# Designing a nanobody against a YueH-like family protein

The target is a bacterial YueH-like family protein.

Target sequence: MKIKQLCHNSLRMNVYFYQNVDKEVMMIAIPDIYWSVELPIEMSKDEIHEELLMQFFNFYTENEADALARDICELIATN

Starting nanobody, numbered sequentially along the chain: QVQLQESGGGLVQPGGSLRLSCAASGTSDLGDNAGWYRQAPGKERELVASIIFGDDIGYAESVEGRFTISRDNVKNTLYLQMNSLKPEDTAMYYCRDFLENSWGQGTQVTVSS

Folding the sequences together gives this model.
Amino acid sequence: MKIKQLCHNSLRMNVYFYQNVDKEVMMIAIPDIYWSVELPIEMSKDEIHEELLMQFFNFYTENEADALARDICELIATN
Amino acid sequence: QVQLQESGGGLVQPGGSLRLSCAASGTSDLGDNAGWYRQAPGKERELVASIIFGDDIGYAESVEGRFTISRDNVKNTLYLQMNSLKPEDTAMYYCRDFLENSWGQGTQVTVSS
Repeated sequence: MKIKQLCHNSLRMNVYFYQNVDKEVMMIAIPDIYWSVELPIEMSKDEIHEELLMQFFNFYTENEADALARDICELIATN
Repeated sequence: QVQLQESGGGLVQPGGSLRLSCAASGTSDLGDNAGWYRQAPGKERELVASIIFGDDIGYAESVEGRFTISRDNVKNTLYLQMNSLKPEDTAMYYCRDFLENSWGQGTQVTVSS
């Protein structure tokens, strides 16, 4: 499990990343906005971005949803 | 398209060790998200170890503490170190590149009493 931070709408939030290998899923959770998602573990970064965008669009404008989805995907990438 | 080739399987006694290798070749390198699956006779293929997001490692409960997944980006190779092997680890082992949805041909691991 990994915990990373981002800032969204002036709120510093923890983003939780977890694998459940036995279920073949990954989980992304942001408790500060009462949100989580469980996705197939084999999803690519681009597929994750599209799924996040679709979920956030229910709560945010397109620009805000895209910005949050992008920020989360940047936390996923490692050097 | 990445091409995958497993090696390192064989016959081993209970408590023994094996190291599996998955060499990637072709026009693409092994992606950031990859893992090892196994399939025992009469069972469904199951994920046993994975690396996602480049460095987040996970294991199935049945192998945690005994198996170690790793990768060598210079050699473009994924590894599975298997220690303390049990008869129930007997299976065909496959590597998979999640991004390309590419599978190797498999390598047999047999743990005999």

All structures and outcomes here are computed predictions, not experimental measurements.

## The CDR2 region and its neighbours

The binder's Ser50 hydrogen-bonds to target Gln19, and its Gly58 grazes Gln19 and Val21. Does changing Ser50 to Met and Gly58 to Tyr weaken or strengthen the predicted grip?

Result: It weakens it greatly, leaving no reliable pose. Losing a hydroxyl and adding bulk could both hurt, but their effects cannot be separated. The starting design remains the running best.

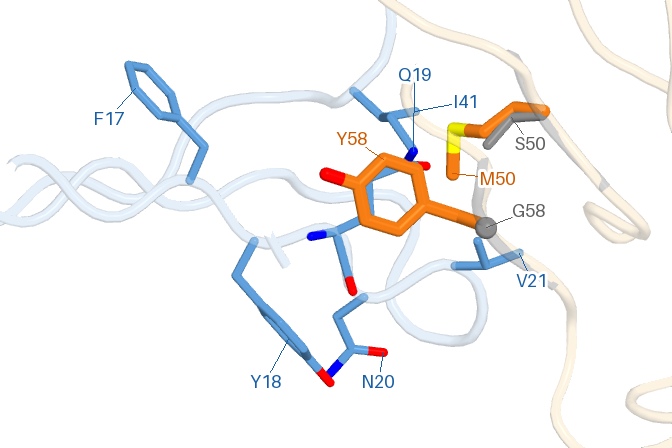
Ser50 to Met and Gly58 to Tyr, laid onto the earlier pose near target Gln19 and Val21, with old side chains gray, new ones orange and target residues blue. Dashes in these pictures mark polar contacts in a single prediction; the text follows the consensus of the predictions, so the two can differ.

Binder Asn33, in CDR1, brushes target Met43, while Ile52 rests against Gln19, Met26 and Ile41. Would you expect Asn33 to Val with Ile52 to Leu to destabilise the complex?

Result: Yes, it is likely destabilised, and both changes are dropped. Leu52 keeps the same partners, and Val33 only grazes Ile76. Binder Phe53, Phe98 and Leu99 shift contacts, but this mutant cannot show which change is responsible.

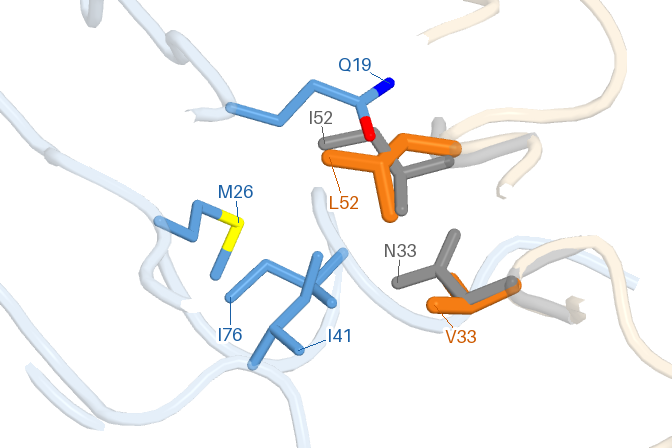
Asn33 to Val and Ile52 to Leu, with target Gln19, Met26, Ile41 and Ile76.

## CDR1

Binder Asp32 has no lasting contact with the target. Does Asp32 to Ser weaken the interaction?

Result: No, the predicted interaction tightens greatly, and Ser32 joins the running best. It hydrogen-bonds to the backbone of target Ile76 and lies against Ala77, while binder Leu99 gains contacts with Lys45, Ile76 and Ala77. A small, neutral hydroxyl probably suits this helix end better than an acid.

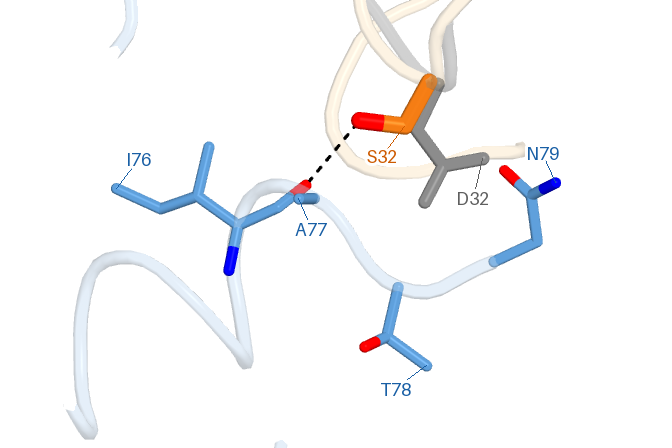
Asp32 to Ser, with target Ile76, Ala77, Thr78 and Asn79.

Binder Ser28 also lacks a steady partner. Does Ser28 to Gly loosen or tighten the grip?

Result: Neither, the predicted grip is essentially unchanged. Gly28 makes no steady contact either, so the position probably lies outside the interface. Ser28 stays.

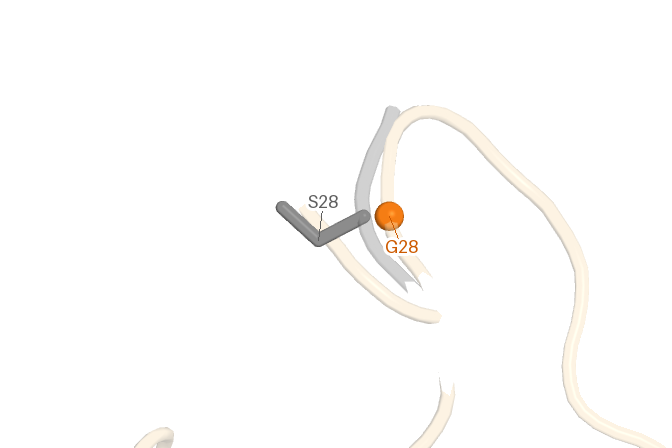
Ser28 to Gly, with no target residue close enough to draw.

## CDR3 and CDR2

In the running best, Phe98 of CDR3 leans on target Glu42. Would you expect Phe98 to Ile to destabilise the complex?

Result: No, the complex is likely stabilised, and Ile98 is carried forward. It still touches Glu42, which now also forms a hydrogen bond with the binder's framework Tyr37, although binder Leu47 loses contacts with Val21 and Glu24. The smaller hydrophobic side chain may let this edge fit more closely.

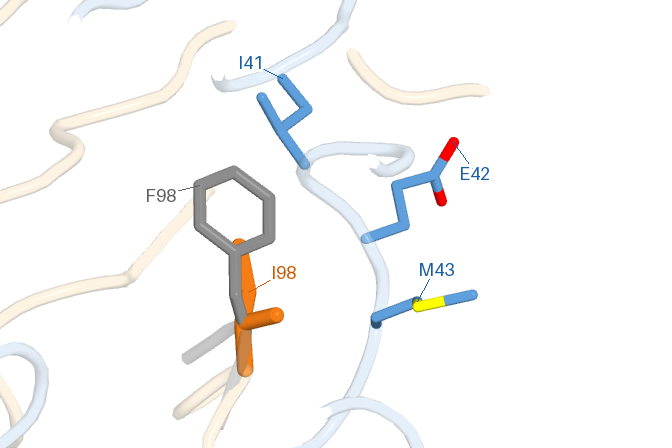
Phe98 to Ile, with target Ile41, Glu42 and Met43.

Binder Phe53 sits against target Lys2, Phe17, Tyr18, Met26 and Ile76, and binder Arg96 hydrogen-bonds to the Glu42 backbone. Does Phe53 to Thr with Arg96 to Pro weaken the interaction?

Result: Yes, the predicted interaction is far weaker, and neither change is kept. Thr53 reaches only Phe17 and Lys4, with a backbone hydrogen bond to the latter, and Pro96 has no steady contact. Reduced hydrophobic cover and the lost arginine bond may both contribute.

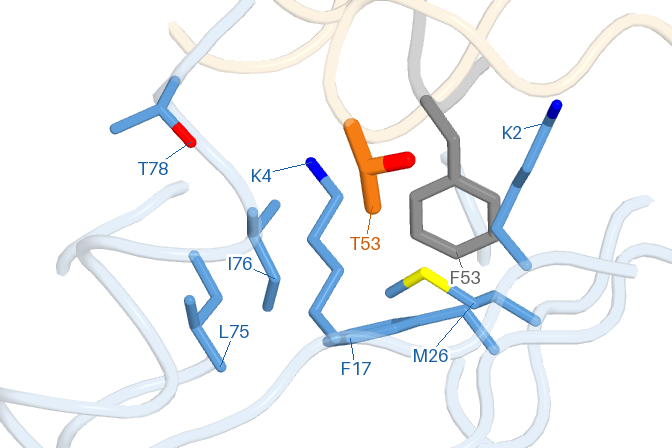
Phe53 to Thr, with target Lys4, Phe17, Met26 and Ile76.

With the Phe53 ring on that same patch, does Phe53 to Glu alone weaken or strengthen the grip?

Result: The predicted grip weakens sharply, with no dependable pose, so Phe53 stays. Despite the nearby target lysines, burying a carboxylate among Phe17, Met26 and Ile76 is probably costly.

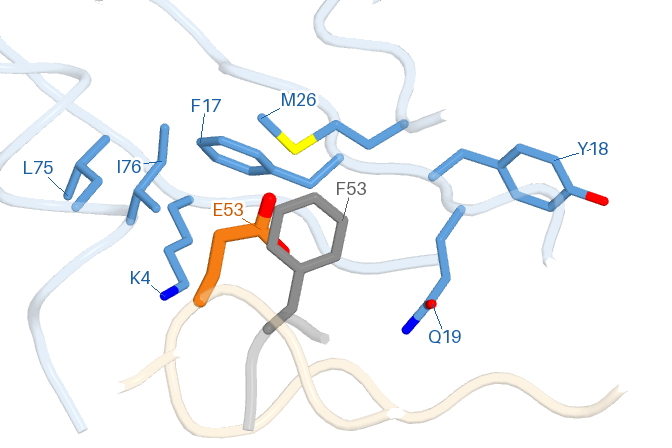
Phe53 to Glu, with target Lys4, Phe17, Met26 and Ile76.

Binder Arg96 donates its hydrogen bond to the backbone of target Glu42. Would you expect Arg96 to Lys to destabilise the complex?

Result: Yes, it is likely destabilised, and Arg96 stays. Lys96 preserves the charge and the bond, but binder Tyr37 loses Glu42 and Ile52 loses Ile41. Arginine's broad, flat tip may support this region better, though the contacts do not settle the matter.

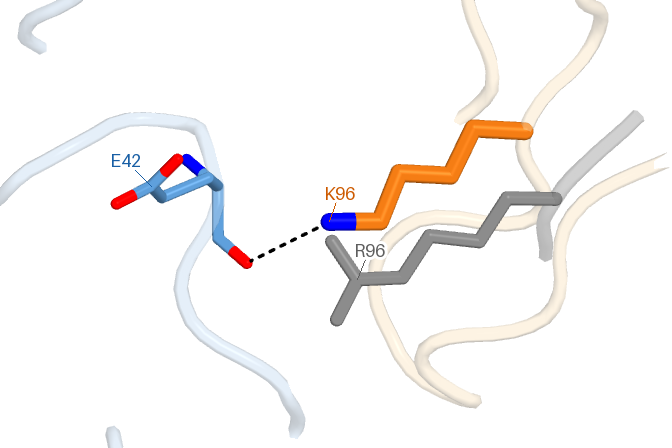
Arg96 to Lys, with target Glu42.

Binder Gly58 lies just within reach of target Gln19 and Val21. Does Gly58 to Pro weaken the interaction?

Result: Yes, the predicted weakening is large, and Gly58 stays. Pro58 only skims Val21 and Ile41, while binder Asp55 loses its salt bridge to Lys2 and Asp56 its backbone hydrogen bond to Gln19. Proline's rigid ring probably distorts this stretch of CDR2.

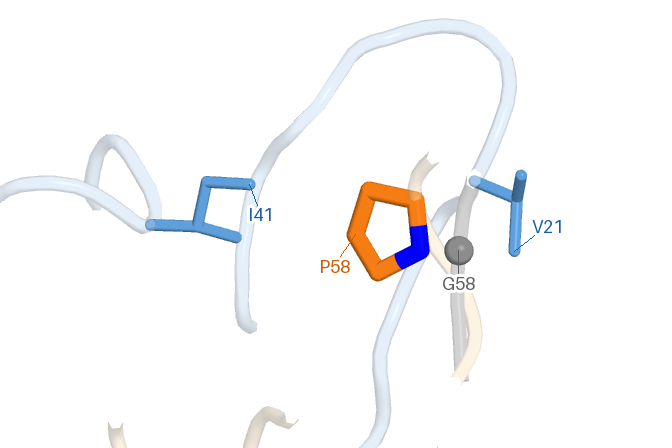
Gly58 to Pro, with target Val21 and Ile41.

## Positions 32 and 52

In the running best, Ser32 hydrogen-bonds to the backbone of target Ile76 and touches Asn79. Does Ser32 to Glu loosen or tighten the grip?

Result: The predicted grip loosens greatly, and the change is discarded. The pose shifts and Glu32, like the original aspartate, finds no steady partner. An acid cannot normally donate a hydrogen bond to a backbone carbonyl, which may explain why both fare poorly.

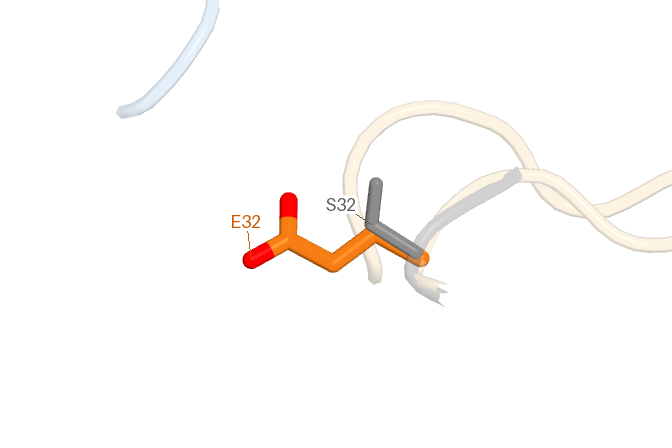
Ser32 to Glu, with no target residue near enough to draw.

Ser32 again starts with its Ile76 bond, and binder Ile52 contacts target Gln19 and Ile41. Would you expect Ser32 to Thr with Ile52 to Leu to destabilise the complex?

Result: No, the complex is likely stabilised, and both changes enter the running best. Thr32 keeps the bond and nestles against Ala77 and Thr78, plausibly helped by its extra methyl group. Leu52 has the same partners as isoleucine. Binder Leu47 regains Val21 and Glu24, while Tyr37 lets go of Glu42.

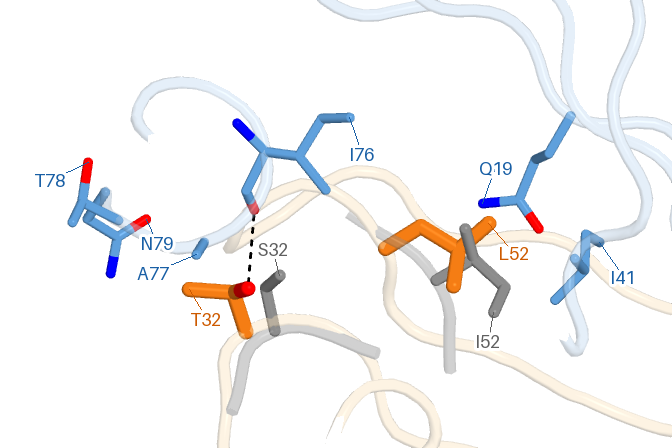
Ser32 to Thr and Ile52 to Leu, with target Gln19, Ile41, Ile76, Ala77 and Thr78.

Binder Leu52 now rests on target Gln19 and Ile41. Does the reversion Leu52 to Ile weaken the interaction?

Result: No, the predicted interaction is essentially unaffected, and Leu52 stays. Ile52 touches the same two residues. This points to Thr32 as the source of the preceding gain, and hints that Val33 was the liability in the earlier mutant carrying Leu52.

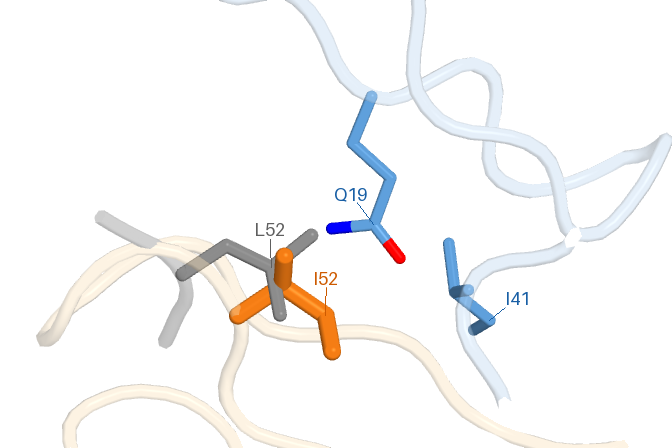
Leu52 to Ile, with target Gln19 and Ile41.

## CDR2 along the target's strands

Binder Asp56 touches target Met1, hydrogen-bonds to its backbone, and bonds to Gln19 through both side chain and backbone. Does Asp56 to Phe weaken or strengthen the grip?

Result: It is predicted to weaken it, so Asp56 stays. Phe56 spreads over Lys2, Phe17, Tyr18, Gln19 and Met26 but keeps only the backbone bond to Gln19, and binder Thr32 loses its hold on Ile76, Ala77 and Thr78. The new packing apparently cannot repay those losses.

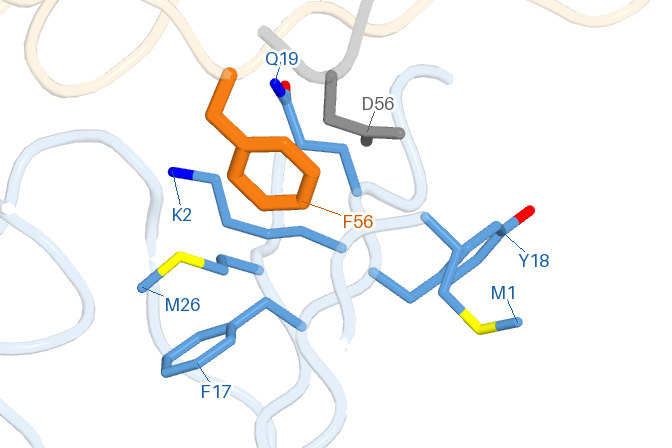
Asp56 to Phe, with target Met1, Lys2, Phe17, Gln19 and Met26.

Binder Phe53 now covers target Lys2, Phe17, Met26 and Ile76, with a backbone hydrogen bond to Lys4. Would you expect Phe53 to Leu to destabilise the complex?

Result: No, stability likely stays about the same, and Phe53 is retained. Leu53 contacts only Lys4 and Phe17. Threonine had similar partners, so contacts alone explain little, though that mutant also carried Pro96. Hydrophobic bulk seems to matter more here than an aromatic ring.

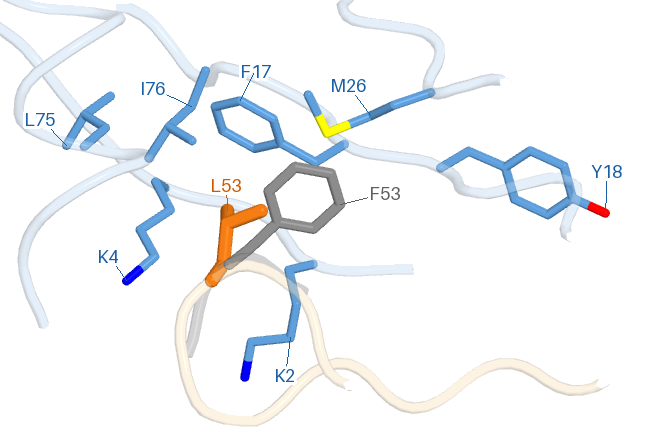
Phe53 to Leu, with target Lys4, Phe17, Met26 and Ile76.

Binder Gly58 still makes only glancing contact with target Gln19 and Val21. Does Gly58 to Asp weaken the interaction?

Result: Yes, the predicted interaction weakens, and the change is dropped. Asp58 presses on both residues and hydrogen-bonds to the Val21 backbone, so the visible contacts do not explain the decline. Crowding or partial burial of a charge may outweigh them.

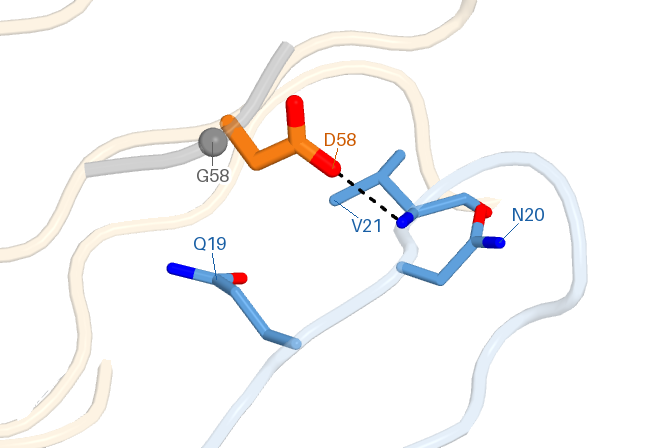
Gly58 to Asp, with target Gln19, Asn20 and Val21.

At that same lightly touching position, does Gly58 to Arg loosen or tighten the grip?

Result: The predicted grip is much looser, and Gly58 stays. Arg58 lies against target Gln19, binder Leu52 loses Ile41, and Thr32 moves its bond from Ile76 to Ala77. Since every replacement tried fares worse, the site probably needs glycine's small size or backbone freedom.

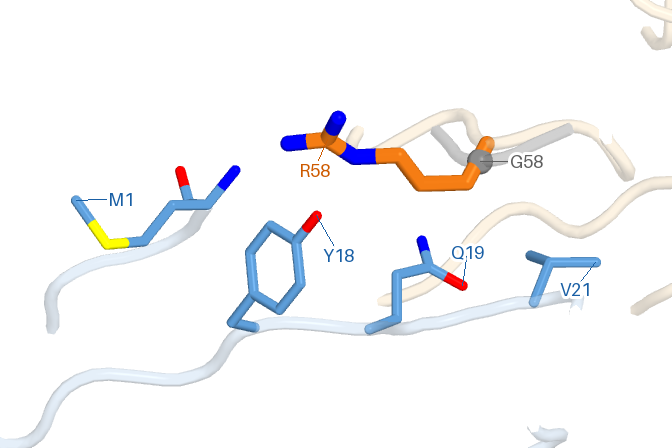
Gly58 to Arg, with target Met1, Tyr18, Gln19 and Val21.

Binder Asp56 holds its hydrogen bonds to target Met1 and Gln19. Would you expect Asp56 to Lys to destabilise the complex?

Result: Yes, it is likely destabilised, and Asp56 stays. Lys56 keeps the backbone bond to Gln19 and reaches Phe17 and the Ile76 backbone, but brings positive charge near target Lys4. As with phenylalanine, the aspartate's side-chain bonds disappear and Thr32 loses its contacts, suggesting that a short hydrogen-bond acceptor fits best.

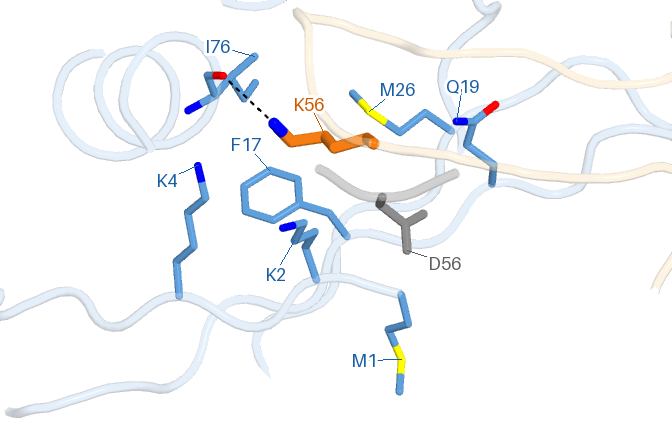
Asp56 to Lys, with target Met1, Lys4, Phe17, Gln19 and Ile76.

## The whole interface

The best design overall combines Asp32 to Thr, Ile52 to Leu and Phe98 to Ile. It is predicted to bind far better than the start, and its interface is modelled with confidence.

Final sequence: QVQLQESGGGLVQPGGSLRLSCAASGTSDLGTNAGWYRQAPGKERELVASILFGDDIGYAESVEGRFTISRDNVKNTLYLQMNSLKPEDTAMYYCRDILENSWGQGTQVTVSS

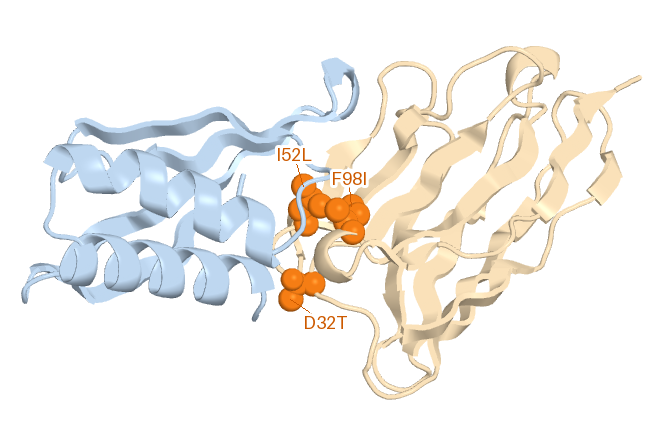
The final complex, with the target pale blue, the binder pale orange and side chains that differ from the start as orange spheres.

The predictions favor a small hydroxyl side chain at binder position 32, threonine ahead of serine, bonding to the backbone of target Ile76. Along the target's strands they favor Phe or Leu at 53 against Phe17, Ile or Leu at 52 against Gln19 and Ile41, Asp56 bonding to Met1 and Gln19, and glycine at 58. Beside target Glu42 they favor Arg over Lys at 96 and Ile over Phe at 98.

Binder Ser50 bonds to Gln19, Asp55 pairs with Lys2, Leu47 covers Val21, Glu24 and Ile41, and Leu99 meets Ile76 and Ala77, although none of these was varied alone.

The predictions argue against acids at 32, glutamate at 53, large side chains at 56 and replacing Gly58, even when a substitute makes more contact with the target.